# Redesigning a nanobody against a PTS subunit IIA

The target was subunit IIA of a PTS sugar transporter from Allobaculum, or possibly one domain of it.

Target sequence: MKPNFKRKERRTPDRRLYAPVSGRTIPLNLVSDPVYAARMYGEGIALEPAEDLICAPSAGTLCLISSSCHAFGLETEAGEKVYVHVGFGTSELRGKGFEVLASEGSKVKCGQPILRLDRKFFEMRGTDLTTLMVIPASRIGDYKIMESDSAQAGKTPLMERKA

Starting nanobody (VHH): QVQLQESGGGVVGPGGSLRLACAFSGRSISGFLIAWFRQTPGEERDFVAAINGDGSRISYGDFVEGRFTITRDNAKNTVNLQMNFLKPEDTADYYCAAGPEEEIISDLYYWGQGTQVTVSS

In silico complex, binder last:
């Protein structure tokens, strides 16, 4: 007989991180920014967005929305801080082209929309919208990376912390 | 508010050494990722080296091949690039750049004006 009275009714927190945007994944070492590619901001993965919504990669608390609306930070239920950064050079746009759909400090569900992109605005400017998901506290090898040619926001797992 | 000032560039013969410094003013260097880049006329910037806020992560461009060493000194508010065994192809303008590590949601915001390194026989 195995004692099981210590099992909690709530599920163990999902340790997977899901695509923040629908699109094709790009290995982090192949992004054009050499600081991200060198893992100076930790392990991660990138995507070419195919859709307008940037979503929470996990359930958790939205601990930061950048003042330029181009990035957000999320503390997952497992306690990891995950950052999603949309595009290169987008911090300089001071929020233009972005719509914030969630409040800093709020609890969010996996796949919940956080930012909306005005893709016409970015296309007219030639902006690189490559979207990064990184975990700054991580080291190389802490996460299993699961690439996909057609990831779906909030549904396709891209990263899972190794035990 | 953050200002970066490179120094230590100059002319040196092949096989020589130079030590570049990136001095911070306006704020403590604590919590900033610092990177060095180089650029020759008509070319894109090359990544040379980077060091994160607490010094636990260091990375170098492939062409460095163990010849350069990046270090940070938070007490002196500087980051240094020791360049040894210099080759003519290391001739370039060298720039330091910085961004807040804890707020990785931003591109590198702060750039220095550059310091010229010339390696000639």
């Amino acid at each position: 007989m195995k004692p099981n009275f210590k099992r909690k009714e709530r599920r163990t927190p999902d340790r997977r991180l899901y695509a923040p945007v629908s699109g094709r994944t790009i290995p982090l070492n192949l992004v054009s920014d050499p600081v991200y590619a060198a893992r100076m901001y930790g392990e991660g993965i990138a995507l070419e967005p195919a859709e307008d919504l940037i979503c929470a990669p996990s359930a958790g608390t939205l601990c930061l929305i950048s003042s330029s609306c181009h990035a957000f930070g999320l503390e997952t239920e497992a306690g990891e801080k995950v950052y999603v950064h949309v595009g290169f050079g987008t911090s300089e746009l001071r929020g233009k082209g972005f719509e914030v759909l969630a409040s800093e400090g709020s609890k969010v569900k996996c796949g919940q929309p956080i930012l909306r992109l005005d893709r016409k605005f970015f296309e007219m400017r030639g902006t690189d919208l490559t979207t990064l998901m990184v975990i700054p506290a991580s080291r190389i090898g802490d996460y299993k990376i699961m690439e996909s040619d057609s990831a779906q926001a909030g549904k396709t797992p891209l990263m899972e912390r190794k035990a | 508010q953050v200002q970066l000032q490179e120094s230590g560039g100059g002319v040196v013969g092949p096989g020589g050494s130079l030590r570049l410094a990136c001095a911070f003013s306006g704020r403590s260097i604590s919590g900033f990722l610092i990177a060095w880049f180089r650029q020759t006329p008509g070319e894109e910037r090359d990544f040379v080296a980077a060091i994160n806020g607490d010094g636990s992560r260091i990375s170098y461009g492939d062409f460095v091949e163990g010849r350069f060493t990046i270090t940070r000194d938070n007490a002196k508010n500087t980051v240094n690039l020791q360049m040894n065994f210099l080759k003519p192809e290391d001739t370039a303008d060298y720039y330091c750049a910085a961004g807040p590590e804890e707020e990785i949601i931003s591109d590198l915001y702060y750039w220095g004006q550059g310091t010229q390194v010339t390696v000639s026989s």

The site comprised a helix and adjoining loops at D33 to G42, strand residues including L64, A71, Y83, H85 and V134, and stretches around H70, F88 to S91 and P136 to R139. The nanobody met it with all three CDRs and framework residues F37 and F47. Numbering is sequential along each chain and follows no antibody scheme.

All structures and binding outcomes here were computed, not measured. Each mutant was made from, and compared with, the best nanobody so far, called the working design. Replacements are always in the nanobody.

Mutant 1. N52L/R57G changed CDR2, where N52 grazed target M40, while R57 lay against it and hydrogen-bonded to the target backbone at M40, P136 and S138. The variant was predicted to bind far less tightly than the starting design. No reliable pose emerged, though losing the arginine's hydrogen bonds is a plausible cause.

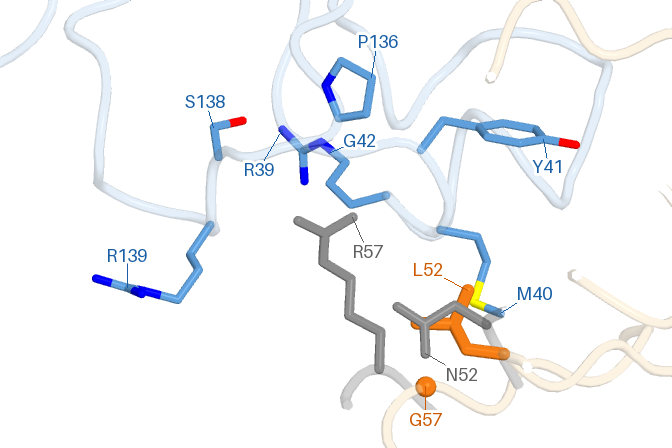
N52L/R57G near target M40, P136 and S138, with old side chains gray, new ones orange and target residues blue. In every panel, a dashed line is a polar contact in that particular model; the discussion ignores those that don't recur across predictions.

Mutant 2. L33M/S106P replaced a CDR1 leucine resting on target V35, M40 and Y41, and a CDR3 serine skimming Y36, Y41, H70 and H85. With both applied, predicted binding was maintained, and the working design stayed. M33 kept the leucine's partners, as a flexible hydrophobic residue might. P106 met target Y36 and H85, while nanobody I105 left target A71.

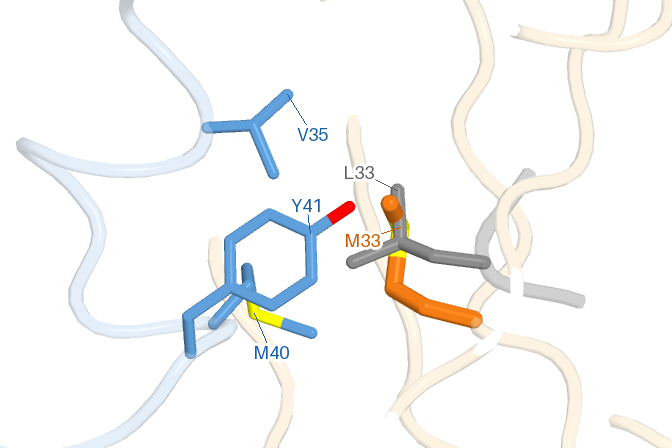
L33M beside target V35, M40 and Y41.

Mutant 3. R57Y/I105K exchanged the same arginine and a CDR3 isoleucine that sat against target L64, S66, A71 and Y83, its backbone bonded to H70 and H85. Modelled binding went down. The mutant could not be placed with confidence, but tyrosine cannot reproduce arginine's hydrogen bonding, and lysine may suit that largely apolar patch poorly.

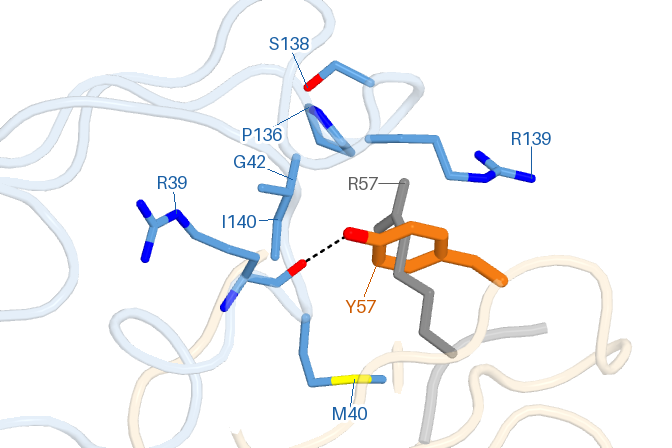
R57Y beside target M40, P136 and S138.

Mutant 4. A50L/R57G altered two CDR2 residues that both lay against target M40. This variant was expected to bind far more weakly than the working design. With no dependable pose, any crowding by the leucine could not be separated from the loss of the arginine.

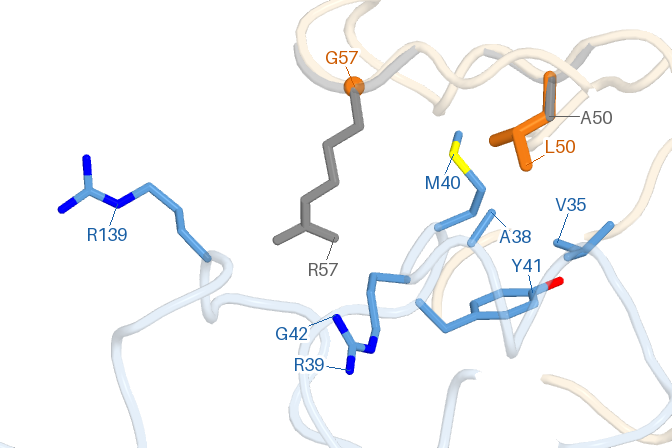
A50L/R57G laid onto the earlier pose, near target V35, A38 and M40.

Mutant 5. I51A/L108S shortened a CDR2 residue that brushed target M40 and a CDR3 residue that brushed V35 and Y41. Computed binding held steady, and the pair was not kept. S108 hydrogen-bonded to target S91, and nanobody Y109 to target D33. Such bonds may only have repaid the cost of displacing water.

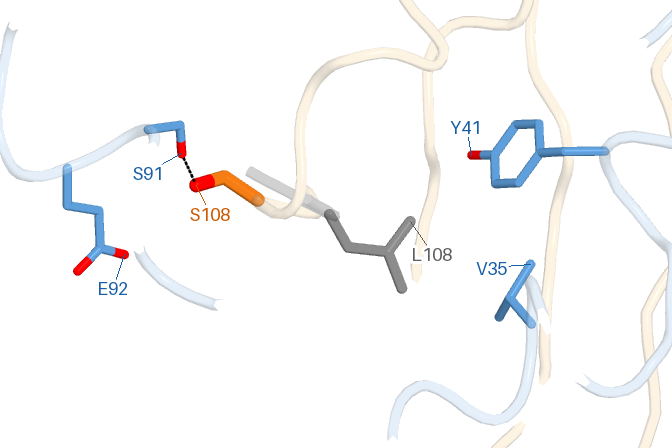
L108S among target V35, Y41, S91 and E92.

Mutant 6. N52M/P100Y replaced the asparagine at the edge of target M40 and a CDR3 proline with no persistent contact. Predicted binding was flat, so neither was retained. M52 settled against target M40, Y100 found no steady partner, and nanobody I105 lost target A71. The extra bulk apparently bought little.

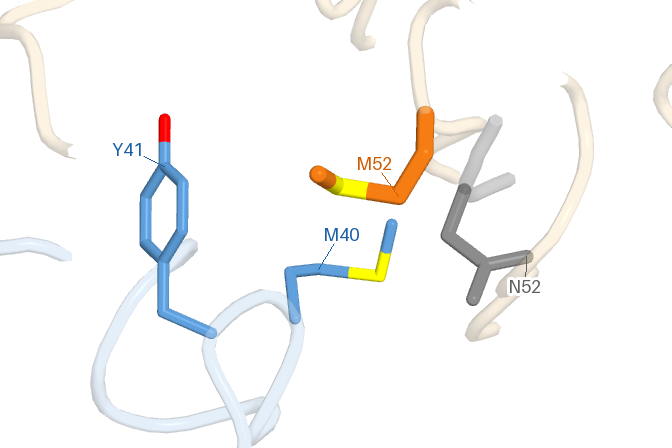
N52M beside target M40 and Y41.

Mutant 7. L33F/I51T changed the leucine on target V35, M40 and Y41 and the isoleucine just reaching M40. The variant was predicted to bind less tightly, and its pose was uncertain. Since methionine at 33 and alanine at 51 had been tolerated, I suspect the rigid ring fitted badly, although threonine may have contributed.

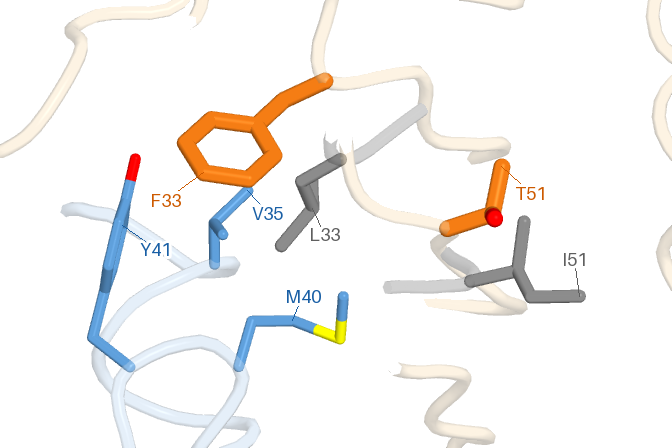
L33F/I51T near target V35, M40 and Y41.

Mutant 8. E101T/S106T replaced a CDR3 glutamate lacking steady contacts and the serine skimming target Y36, Y41, H70 and H85. With these applied, predicted binding was enhanced, and this became the working design. T101 had no steady partner and T106 touched only lightly, while nanobody D107 gained target F88 and I105 lost target A71. The contacts do not readily explain the gain.

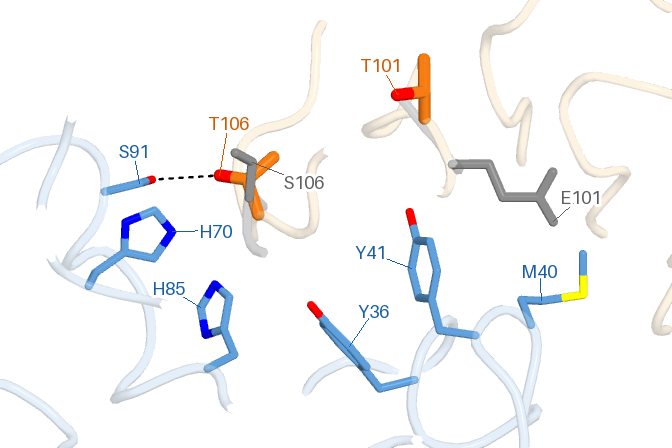
E101T/S106T near target Y36, Y41, H70 and H85.

Mutant 9. I51Y/D107V changed the isoleucine near target M40 and a CDR3 aspartate that lay on target F88 and hydrogen-bonded to S91 and the G89 backbone. Modelled binding fell sharply. No trustworthy pose resulted, but a valine side chain cannot accept those bonds, and tyrosine may also have disturbed CDR2.

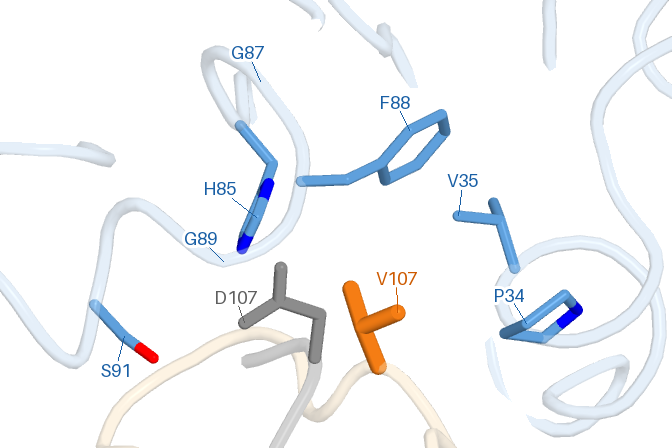
D107V beside target F88, G89 and S91.

Mutant 10. R57H/Y109N replaced the arginine bonded to the target backbone and a CDR3 tyrosine hydrogen-bonded to target D33. The variant was expected to bind far less tightly. H57 retained only the packing against target M40, and N109 just reached target E92. Both were probably too short to keep the original bonds.

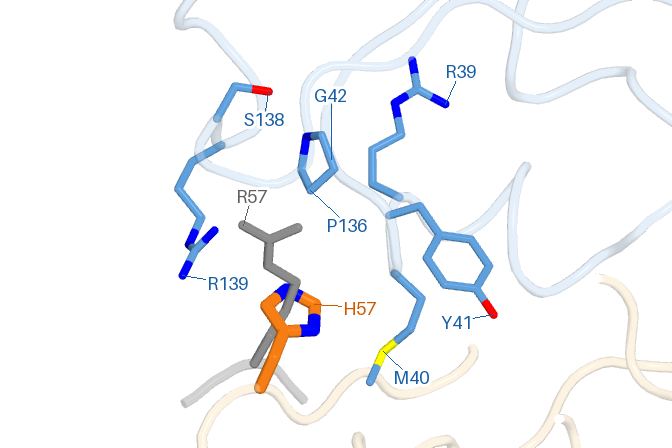
R57H beside target M40, P136 and S138.

Mutant 11. I104P/L108F altered CDR3, where I104 no longer held a steady contact and L108 grazed target S91 and E92. Predicted binding improved, and both replacements were carried forward. P104 nestled among target Y36, Y41, Y83, V134 and P136, with a backbone hydrogen bond to Y36, and F108 met target V35. This apolar packing, perhaps with a stiffer loop, seemingly outweighed contacts lost by nanobody I105 and D107.

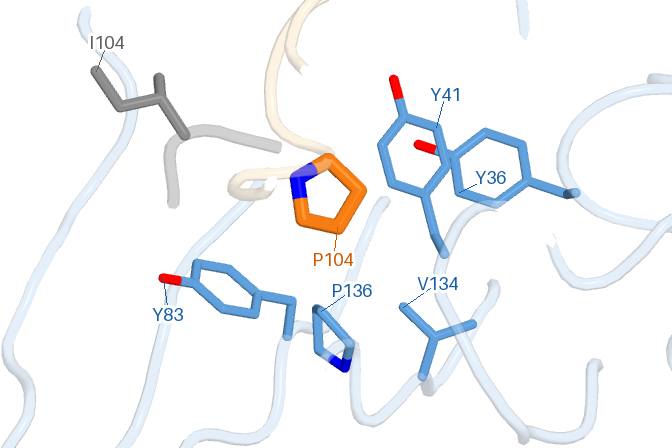
I104P among target Y36, Y41, Y83, V134 and P136, with the old binder laid onto the new pose.

Mutant 12. G99N/I105S changed a CDR3 glycine without steady contacts and the isoleucine whose backbone bonded to target H70. Computed binding went down. N99 hydrogen-bonded to target Y41 and the S105 backbone to target Y36, but nanobody R57 and P100 lost their bonds to target M40 and Y41, respectively. The loop may have settled less favorably.

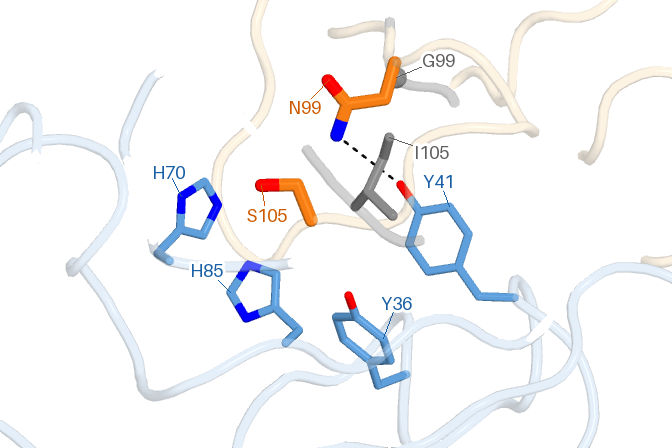
G99N/I105S near target Y36, Y41 and H70, with the old binder laid onto the new pose.

Mutant 13. I58F/D107I replaced a CDR2 residue brushing target M40 and the aspartate, then bonded to target S91 and close to the like-charged D33. The variant was predicted to bind less tightly. F58 stayed peripheral, I107 lay against target Y36 and F88, and nanobody R57 lost its bonds to target M40 and P136. Apolar contact apparently did not make up for the missing hydrogen bonds.

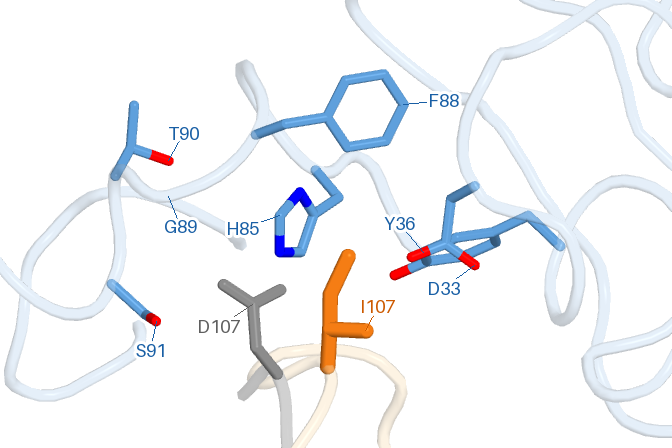
D107I among target D33, Y36, F88 and S91.

Mutant 14. P100F/P104N exchanged two prolines, the first bonded through its backbone to target Y41, the second lodged between target Y36, Y41, Y83, V134 and P136. Modelled binding was maintained, and the working design stood. In a shifted pose, F100 kept the backbone bond and covered target Y41 and Y83, while N104 merely grazed target L64. One replacement may have offset the other.

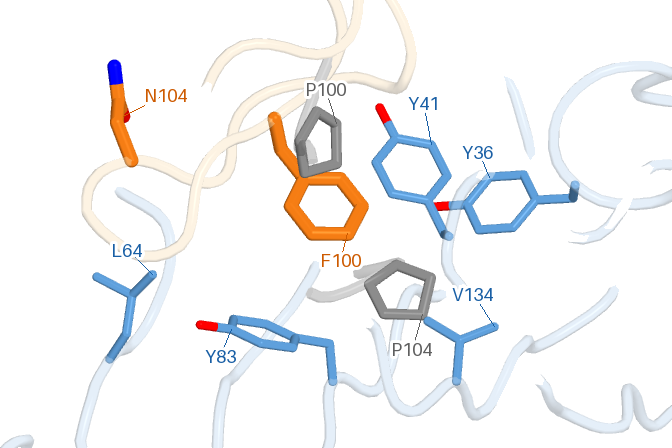
P100F/P104N near target Y41, L64 and Y83, with the old binder laid onto the new pose.

Mutant 15. R57S/D107T changed both the arginine bonded to the target backbone and the aspartate bonded to target S91. Predicted binding dropped steeply. S57 scarcely reached target M40, and T107 scarcely reached target H85. Small hydroxyl side chains presumably lacked the reach or charge for these sites.

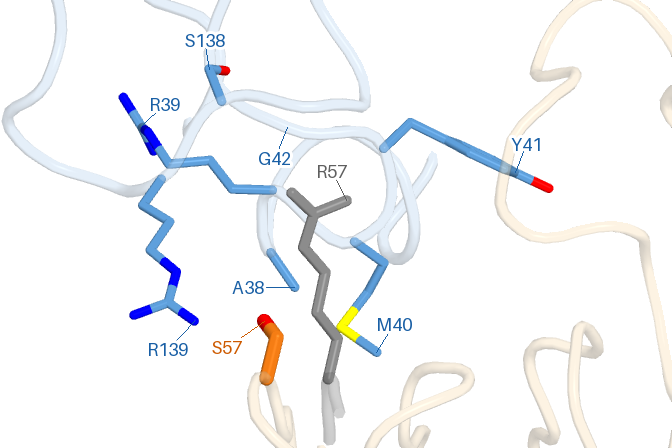
R57S beside target M40, S138 and R139.

Mutant 16. I58D/P104H replaced the isoleucine at the fringe of target M40 and the proline among the target's tyrosines. The variant was expected to bind more weakly. D58 remained marginal and H104 only brushed target Y83. Losing the proline's packing with nothing in exchange is a likely reason, though the new charge may have mattered.

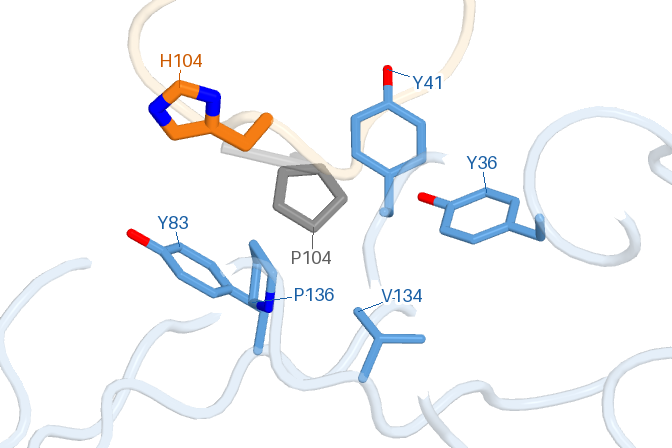
P104H among target Y36, Y41 and Y83.

Mutant 17. A50I/I105V enlarged the alanine against target M40 and trimmed the isoleucine whose backbone bonded to target H70. With both applied, computed binding was greatly reduced. I50 contacted target V35 and M40, V105 contacted target L64, A71 and Y83 without the H70 bond, and nanobody F108 left target V35. Bulk at 50 may have unseated the binder, but the contacts hardly explain so large a loss.

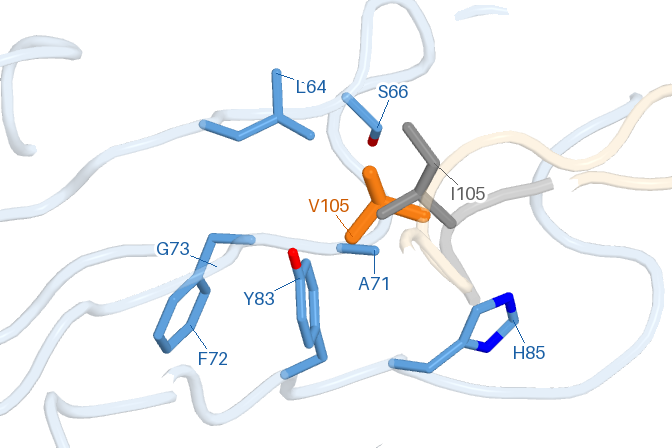
I105V beside target L64, A71 and Y83.

Mutant 18. E102S/E103I replaced two CDR3 glutamates, the first grazing target Y41 and P136, the second resting on Y83. Predicted binding went up, and the pair was kept. S102 lightly touched target Y41, and I103 stayed on target Y83, whose ring probably preferred an apolar neighbor. Nanobody T106 gained a backbone bond to target Y36, and D107 gained packing against target H85 and G89, although nanobody R57, P100 and F108 lost contacts.

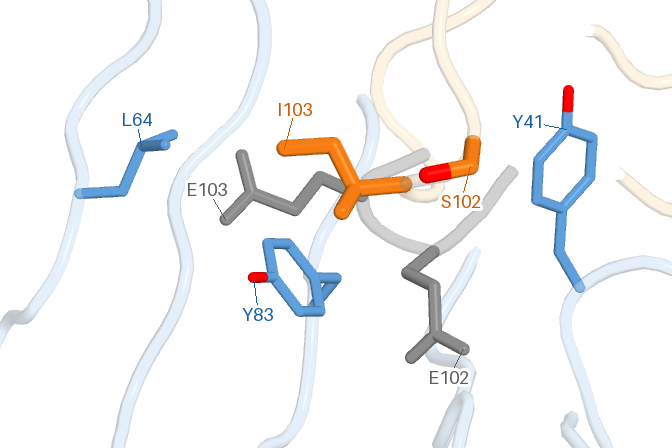
E102S/E103I near target Y41, L64 and Y83.

Mutant 18 was the best design overall, carrying E101T/E102S/E103I/I104P/S106T/L108F, all in CDR3. It was predicted to bind far better than the start, with a confidently modelled interface.

Final sequence: QVQLQESGGGVVGPGGSLRLACAFSGRSISGFLIAWFRQTPGEERDFVAAINGDGSRISYGDFVEGRFTITRDNAKNTVNLQMNFLKPEDTADYYCAAGPTSIPITDFYYWGQGTQVTVSS

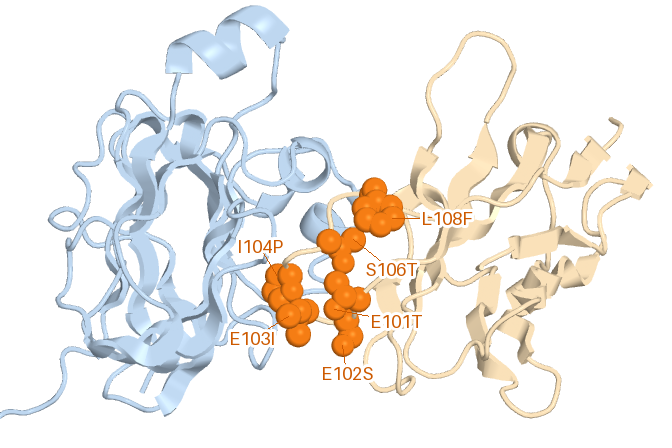
The final complex, with the target pale blue, the nanobody pale orange and side chains that differ from the start as orange spheres.

For this target, the predictions favor polar anchors on either side of an apolar center. One anchor is arginine at nanobody position 57, which in the final model lay on target M40 and bonded to the backbone of R39, P136 and S138. The other is aspartate at 107, bonded to the target backbone from G89 to S91 and to the S91 side chain. Every mutant lacking either anchor fared worse, even though each could sit near a like charge. Tyrosine at 109 adds a bond to target D33.

In the center, the predictions favor leucine or methionine at 33 and a small alanine at 50 against target M40, with the framework phenylalanines over target P34. CDR3 did best with proline at 104 among the target's tyrosines, isoleucines at 103 and 105 by target Y83 and A71, and neutral residues in place of the glutamates at 101 to 103. The results argue against bulk at 50, an aromatic ring at 33, replacing I105, or giving up the packing at 104 without a substitute. Because replacements always came in pairs, each of these single-position preferences remains an inference.